Interface mutations in a minibinder against a helix-turn-helix protein

The starting design was a 91-residue helical minibinder set against a helical face of its target, a helix-turn-helix type 11 domain-containing protein from Eubacteriales.

Target sequence: MRSNMLAKLIREGNTSTDKIICCEIGRLFDRLSDYLYLYDMDKGTVFYGVFCLVFLNGENESYEEIASRLHVASRTVDRYVKSCNVFAKKLIAVEYPLLKKYDSP

Starting binder sequence: MFSKKEDKNFVSRMRKKQSIAVSKAKTKEELLKEFNKIFDEIIEFIKKGGELIGELFLISTARNLLMLVSFGLITKEDYEKVLKRAKKKLK

Computed backbone of the complex, before any changes:
Amino acid sequence: MRSNMLAKLIREGNTSTDKIICCEIGRLFDRLSDYLYLYDMDKGTVFYGVFCLVFLNGENESYEEIASRLHVASRTVDRYVKSCNVFAKKLIAVEYPLLKKYDSP
Amino acid sequence: MFSKKEDKNFVSRMRKKQSIAVSKAKTKEELLKEFNKIFDEIIEFIKKGGELIGELFLISTARNLLMLVSFGLITKEDYEKVLKRAKKKLK
Repeated sequence: MRSNMLAKLIREGNTSTDKIICCEIGRLFDRLSDYLYLYDMDKGTVFYGVFCLVFLNGENESYEEIASRLHVASRTVDRYVKSCNVFAKKLIAVEYPLLKKYDSP
Repeated sequence: MFSKKEDKNFVSRMRKKQSIAVSKAKTKEELLKEFNKIFDEIIEFIKKGGELIGELFLISTARNLLMLVSFGLITKEDYEKVLKRAKKKLK
């Protein structure tokens, strides 16, 4: 099982002194937020909510609390977390090559 | 409660305001003032019935503000002060 890439990127964006990397992480997160928001508006999903509440939020809500807020089962939150990482990986491969090193175990 | 179209219009409008603030502000103080206004508008949207989308957008906007620390446009202390003010107003 590969490590949670978005969790690595969050930690790196919070702690790194490399301004180029931090800016690229910020750009990725803004792009991913916009993509997921629009995807949800089109498909009726809650990917944007999962991304915001699991990865961007500074509060440590459990998956059960997040699921309750989004009106889904907690295993749906777990599944969507994995999907958010897949979406991020695809964006990194195409548009953010400087961040490819965070896609490694 | 807001429709999908009203939510989309709000989010689009507020993302534009963020872009303008970053491109046009001449000082750190102007930038922070504009972001405080943006957070105030998001909070009012939440209070008027846009609770879920408004709260999610608040979170992503806070992350964009953190990105400005990375750009060197504001300090970490500035970021924390803006968020503390916004959290207090949300209550």

The binder made contact through helices 1 and 3. Helix 1 lay against target Tyr37, Leu38 and Met41, and its Arg15 formed salt bridges with target Asp30 and Asp34. Helix 3 ran from a salt bridge between binder Glu55 and target Arg69, past the largely hydrophobic patch around target Cys52, to target Cys22 and Cys23. All structures and outcomes described here were computed, and none was confirmed by experiment. Each round mutated the incumbent, the best binder so far, and was compared with it.

1. R15N+S70H lowered the predicted affinity, and the incumbent stayed. Binder Arg15 had paired with target Asp30 and Asp34, while Ser70, on helix 3, had rested against target Cys22. The mutant could not be placed reliably. A shorter, neutral asparagine cannot form salt bridges, although the bulkier histidine may also have contributed.

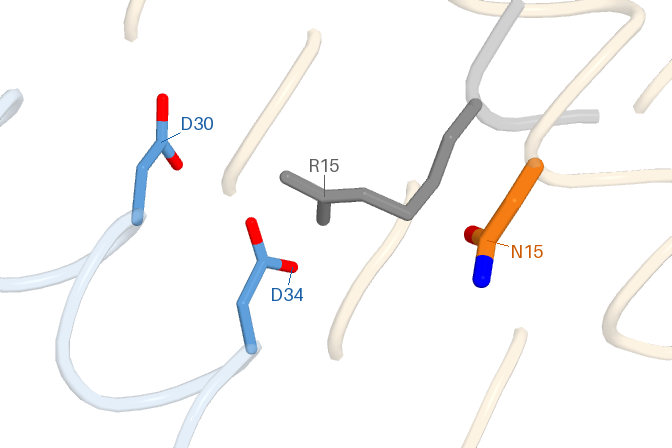
R15N beside target Asp30 and Asp34, with the old side chain in gray, the new one in orange and target residues in blue. Dashes in these pictures mark polar contacts in a single prediction; the text goes by what most predictions agree on, which may be fewer bonds.

2. Calculations indicated that F71L+K87R was roughly neutral toward complex formation, and the pair was not retained. Leucine at binder position 71 met target Cys23 as phenylalanine had, suggesting that the contact needed no aromatic ring. Position 87, on helix 4, made no lasting target contact with either basic residue.

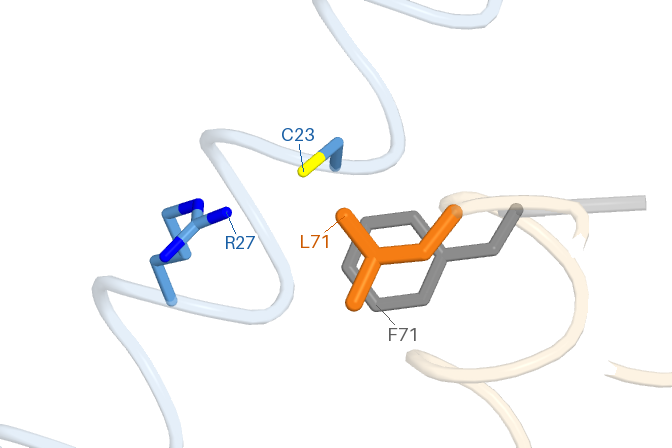
F71L with target Cys23 and Arg27.

3. Following S60Q+F71L, the target was predicted to be bound better, and both mutations were kept. On helix 3, binder Ser60 had hydrogen-bonded to target Tyr48. The longer glutamine preserved that bond, added one to target Asp30 and lay against Ser33 and Tyr48. Leu71 again met target Cys23. Since F71L had been part of a neutral pair, glutamine was the likelier source of the gain, though it was never tested alone.

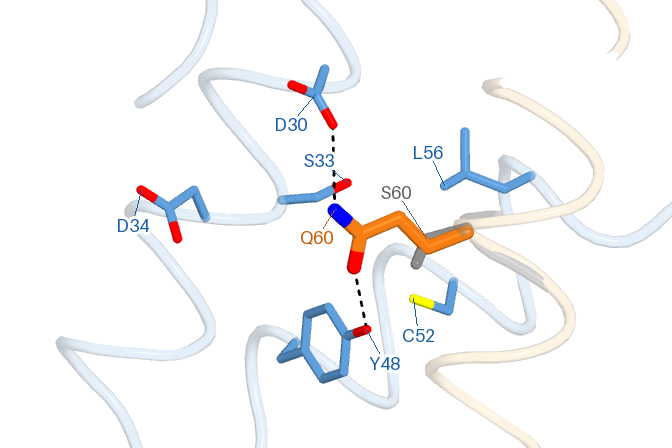
S60Q among target Asp30, Ser33, Asp34, Tyr48, Cys52 and Leu56.

4. K8L+L71F worsened the modelled affinity and was discarded. On helix 1, binder Leu8 kept the backbone hydrogen bond to target Tyr37 and added packing against Tyr37, Leu38 and Met41. Phe71 reached beyond target Cys23 to Cys22 and Lys19. However, binder Val11 lost target Tyr37 and Gln60 shifted its contacts, so the local gains may have come at the expense of the overall fit.

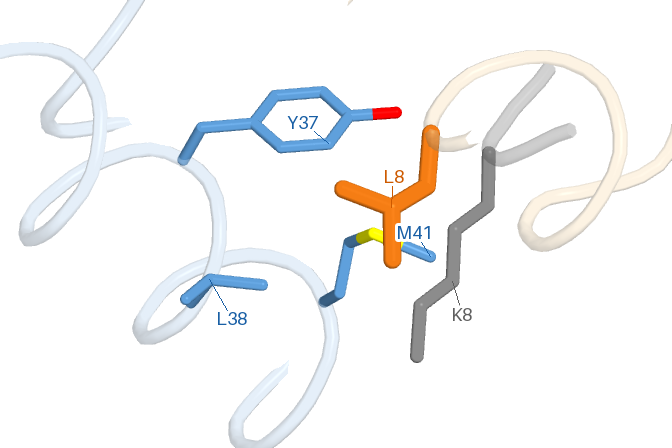
K8L with target Tyr37, Leu38 and Met41.

5. According to the calculations, S19D favored complex formation, and it joined the incumbent. Neither serine nor aspartate at this helix 1 position contacted the target consistently. Elsewhere, binder Leu52 gained target Leu70 and binder Ser70 gained target Cys23, while Gln60 lost its packing on target Tyr48. The effect was presumably indirect.

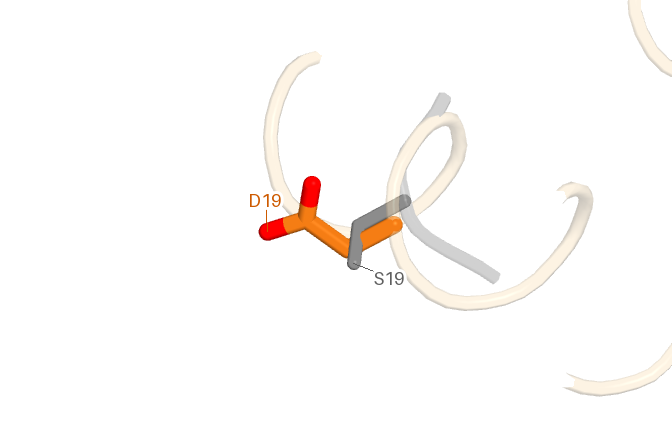
S19D, with no target residue close enough to be drawn.

6. After S12K+M67I, binding was expected to be stronger, and both mutations were carried forward. Binder position 12, on helix 1, remained without a stable target contact. On helix 3, the branched Ile67 covered target Gly26 and Arg27 just as the flexible methionine had. The contacts did not explain the gain.

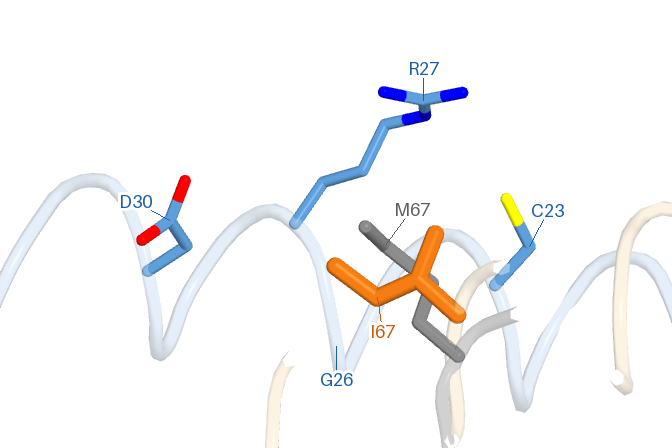
M67I with target Cys23, Gly26, Arg27 and Asp30.

7. With E55L+I59E, predicted affinity fell sharply, and the pair was rejected. No reliable arrangement of the complex emerged. Leucine could not reproduce the salt bridge from binder Glu55 to target Arg69, and glutamate put a charge where Ile59 had nestled against target Cys52, Leu56 and Asn57. Either mismatch on helix 3 could have been responsible.

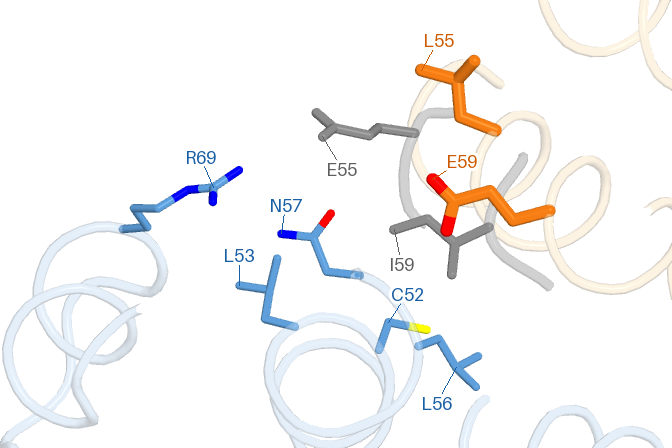
I59E and E55L with target Cys52, Leu53, Leu56, Asn57 and Arg69.

8. Calculations indicated that L56M+F57I strongly disfavored complex formation, so the incumbent stood. Binder Leu56 had sat among target Tyr48, Gly49, Cys52 and Leu53, whereas its neighbor Phe57 only grazed Tyr48. The mutant's position on the target was uncertain. Both replacements were hydrophobic, which suggested that shape mattered here, probably most at the more engaged position 56.

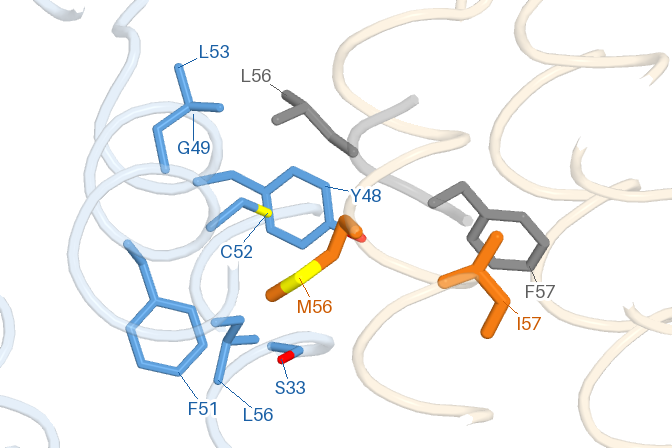
L56M and F57I with target Ser33, Tyr48, Gly49, Phe51, Cys52, Leu53 and Leu56.

9. Following N64K+I67N, the target was predicted to be held more tightly, and this became the incumbent. On helix 3, binder Lys64 replaced asparagine's hydrogen bond to target Asp30 with a salt bridge, while Arg15 lost its own bridge to that residue. Asn67 exchanged packing on target Gly26 and Arg27 for a hydrogen bond to the backbone of Cys22. Both side chains found complementary polar partners, but their contributions could not be separated.

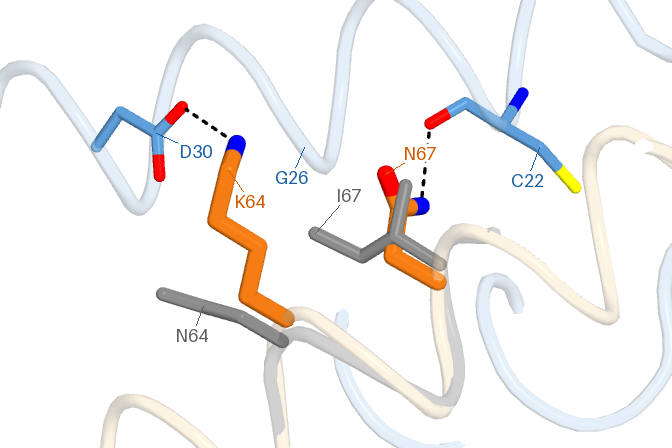
I67N and N64K with target Cys22, Gly26 and Asp30, the old binder superimposed on the new pose.

10. D19G+F57Y reduced the computed affinity and was dropped. Binder Asp19 had by then come close to the like-charged target Asp30, and glycine removed that apparent repulsion. Tyr57, like phenylalanine, only brushed target Tyr48. The contacts gave no clear cause, although glycine may have destabilized helix 1.

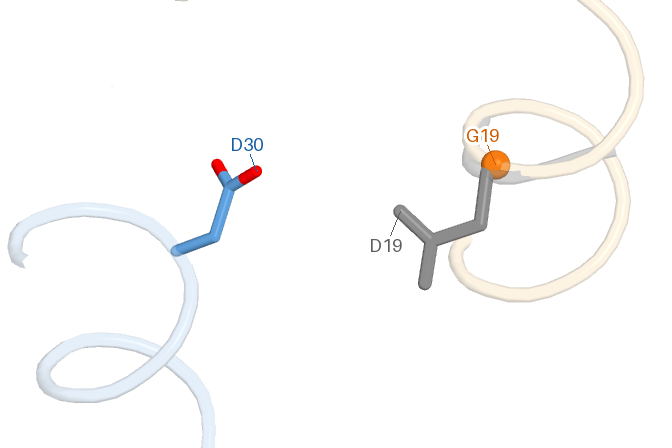
D19G near target Asp30.

11. In the calculations, L56F+F57E heavily disfavored the complex, and it was not adopted. Binder Phe56 kept leucine's partners and also reached target Leu70, while Glu57 gained a hydrogen bond to target Tyr48. Elsewhere, binder Arg15 and Arg63 lost packing on target Asp30 and Ile10, respectively. The larger ring may have fitted poorly, or the new charge may have been costly beside a hydrophobic patch.

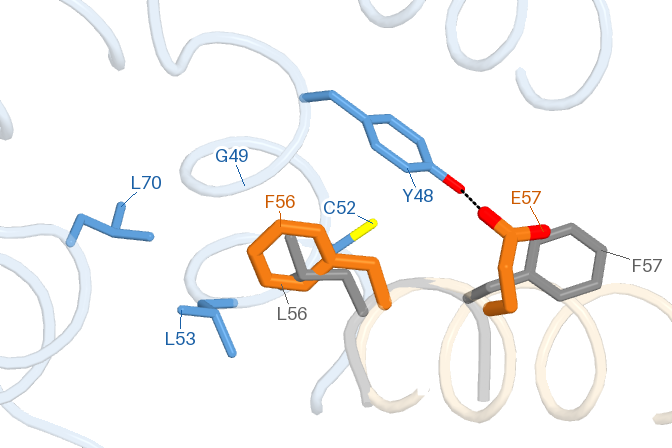
L56F and F57E with target Tyr48, Gly49, Cys52, Leu53 and Leu70.

12. After D7E+R63Q+V82I, tighter binding was predicted, and all three mutations were retained. On helix 3, binder Gln63 kept arginine's hydrogen bond to target Asn14 and its packing on target Leu56, but not its contact with Ile10. A positive charge thus appeared unnecessary there. Glu7, on helix 1, lost the backbone hydrogen bond to target Tyr37, and position 82, on helix 4, stayed out of the interface. New packing by binder Ile53, Lys64 and Leu66 suggested closer seating, attributable to no single mutation.

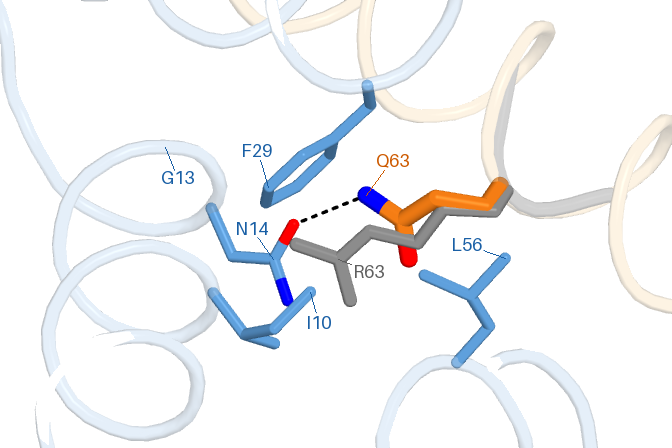
R63Q with target Ile10, Gly13, Asn14, Phe29 and Leu56.

13. L56I+Q60G greatly weakened the predicted affinity and was set aside. Binder Ile56 touched the same target residues as leucine, but Gly60 had no side chain to replace glutamine's packing on target Leu56. Glycine and beta-branched isoleucine also suit a helix less well than the residues they replaced, so both packing and the stability of helix 3 may have suffered.

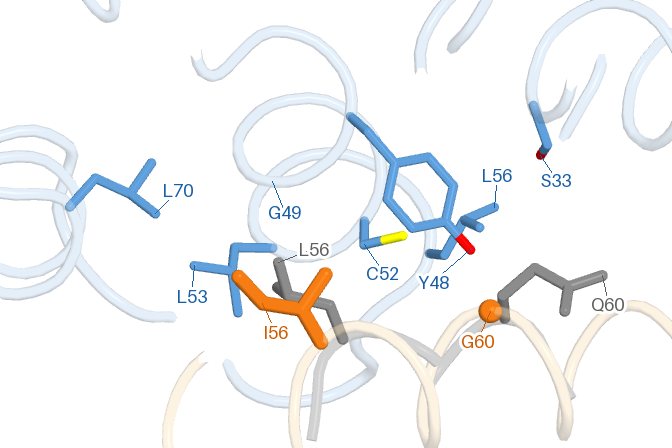
L56I and Q60G with target Ser33, Tyr48, Gly49, Cys52, Leu53, Leu56 and Leu70.

14. Calculations indicated that F57W+I59M+L71A disfavored complex formation, leaving the incumbent unchanged. Binder Trp57 hydrogen-bonded to target Tyr48, and Met59 added target Leu53 to isoleucine's partners. The small Ala71, however, scarcely reached target Cys22 and Cys23, where leucine had packed. That loss, with binder Lys8 leaving target Tyr37 and Gln60 leaving target Leu56, may have outweighed the additions.

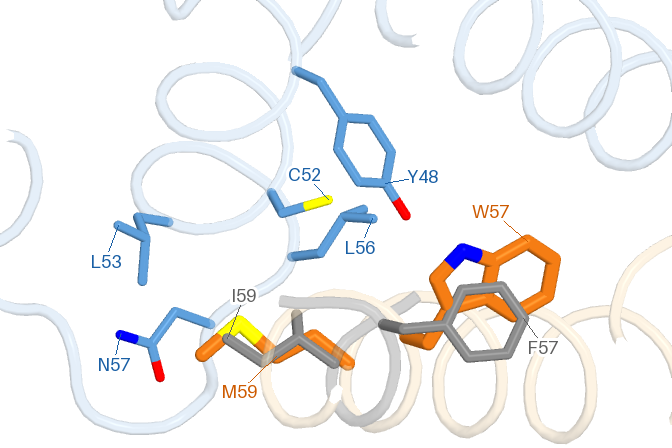
I59M and F57W with target Tyr48, Cys52, Leu53, Leu56 and Asn57.

15. Following F57L+L66Q, the target was expected to be bound better, and the pair was kept. On helix 3, binder Leu57 remained at the fringe of target Tyr48, and Gln66 lay against target Asn14 as leucine had. An amide may have suited that polar neighbor better. Binder Glu7 also gained a hydrogen bond to target Tyr37, and binder Leu52 regained target Leu70, so the benefit may have been indirect.

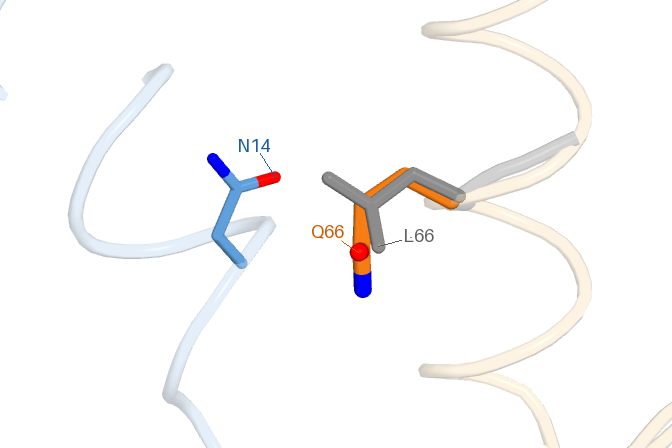
L66Q beside target Asn14.

16. With S70E+L71Y, modelled affinity dropped steeply, and the mutant was rejected. Binder Glu70 still touched target Cys22 but lacked serine's hydrogen bond to the backbone of target Gly13. Tyr71 retained only target Cys23, where leucine had also met Lys19 and Cys22. Binder Gln63 lost its bond to target Asn14 as well, suggesting that the larger side chains displaced this end of helix 3.

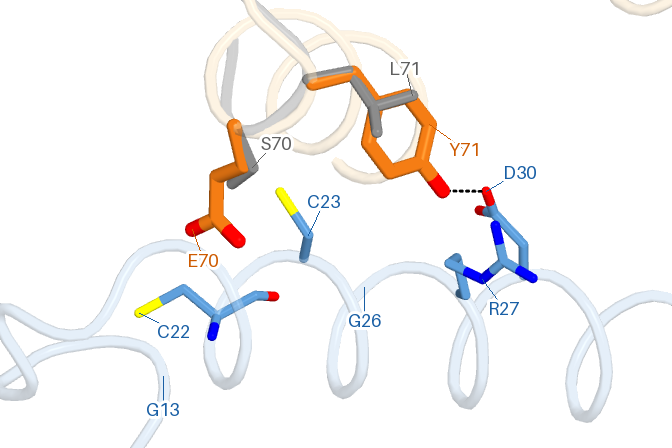
L71Y and S70E with target Gly13, Cys22, Cys23, Gly26, Arg27 and Asp30, the old binder superimposed on the new pose.

The best design overall came from round 15. It carried D7E+S12K+S19D+F57L+S60Q+R63Q+N64K+L66Q+M67N+F71L+V82I, had a confidently modelled interface and was predicted to bind far better than the start.

Final binder sequence: MFSKKEEKNFVKRMRKKQDIAVSKAKTKEELLKEFNKIFDEIIEFIKKGGELIGELLLIQTAQKLQNLVSLGLITKEDYEKILKRAKKKLK

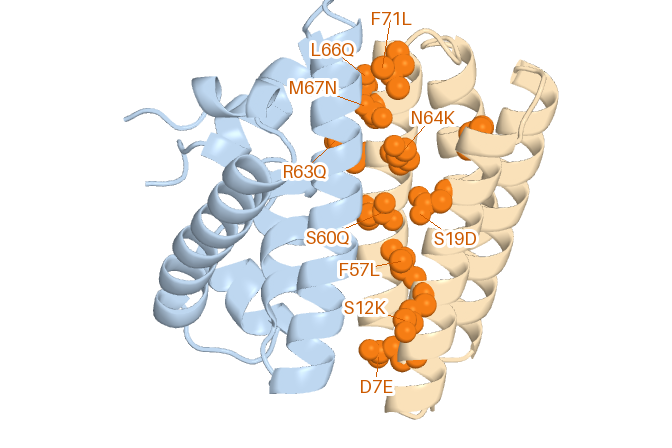
The whole final complex, with the target in pale blue, the binder in pale orange and side chains that differ from the start as orange spheres.

Taken together, the predictions favored a binder whose helix 3 placed Leu56 and Ile59 on the hydrophobic patch around target Cys52, flanked by Glu55 opposite target Arg69. They favored positive side chains, binder Arg15 and Lys64, facing target Asp34 and Asp30, with helix 1 also covering target Tyr37. Further along helix 3, neutral amides suited binder positions 60, 63, 66 and 67, which faced target Leu56, Asn14 and the backbone of Cys22. A small polar Ser70 and a medium-sized hydrophobic Leu71 completed the binder's contact around target Cys22 and Cys23.

The predictions argued against replacing binder Leu56, since every such variant fared far worse, even with another hydrophobic residue. They also disfavored variants that removed the charge at binder position 15 or 55, charged position 59, put glycine at 19 or 60, or enlarged position 70. Each of these changes came with another mutation, so the individual preferences remained inferences. Additional contacts alone did not reliably improve predicted binding.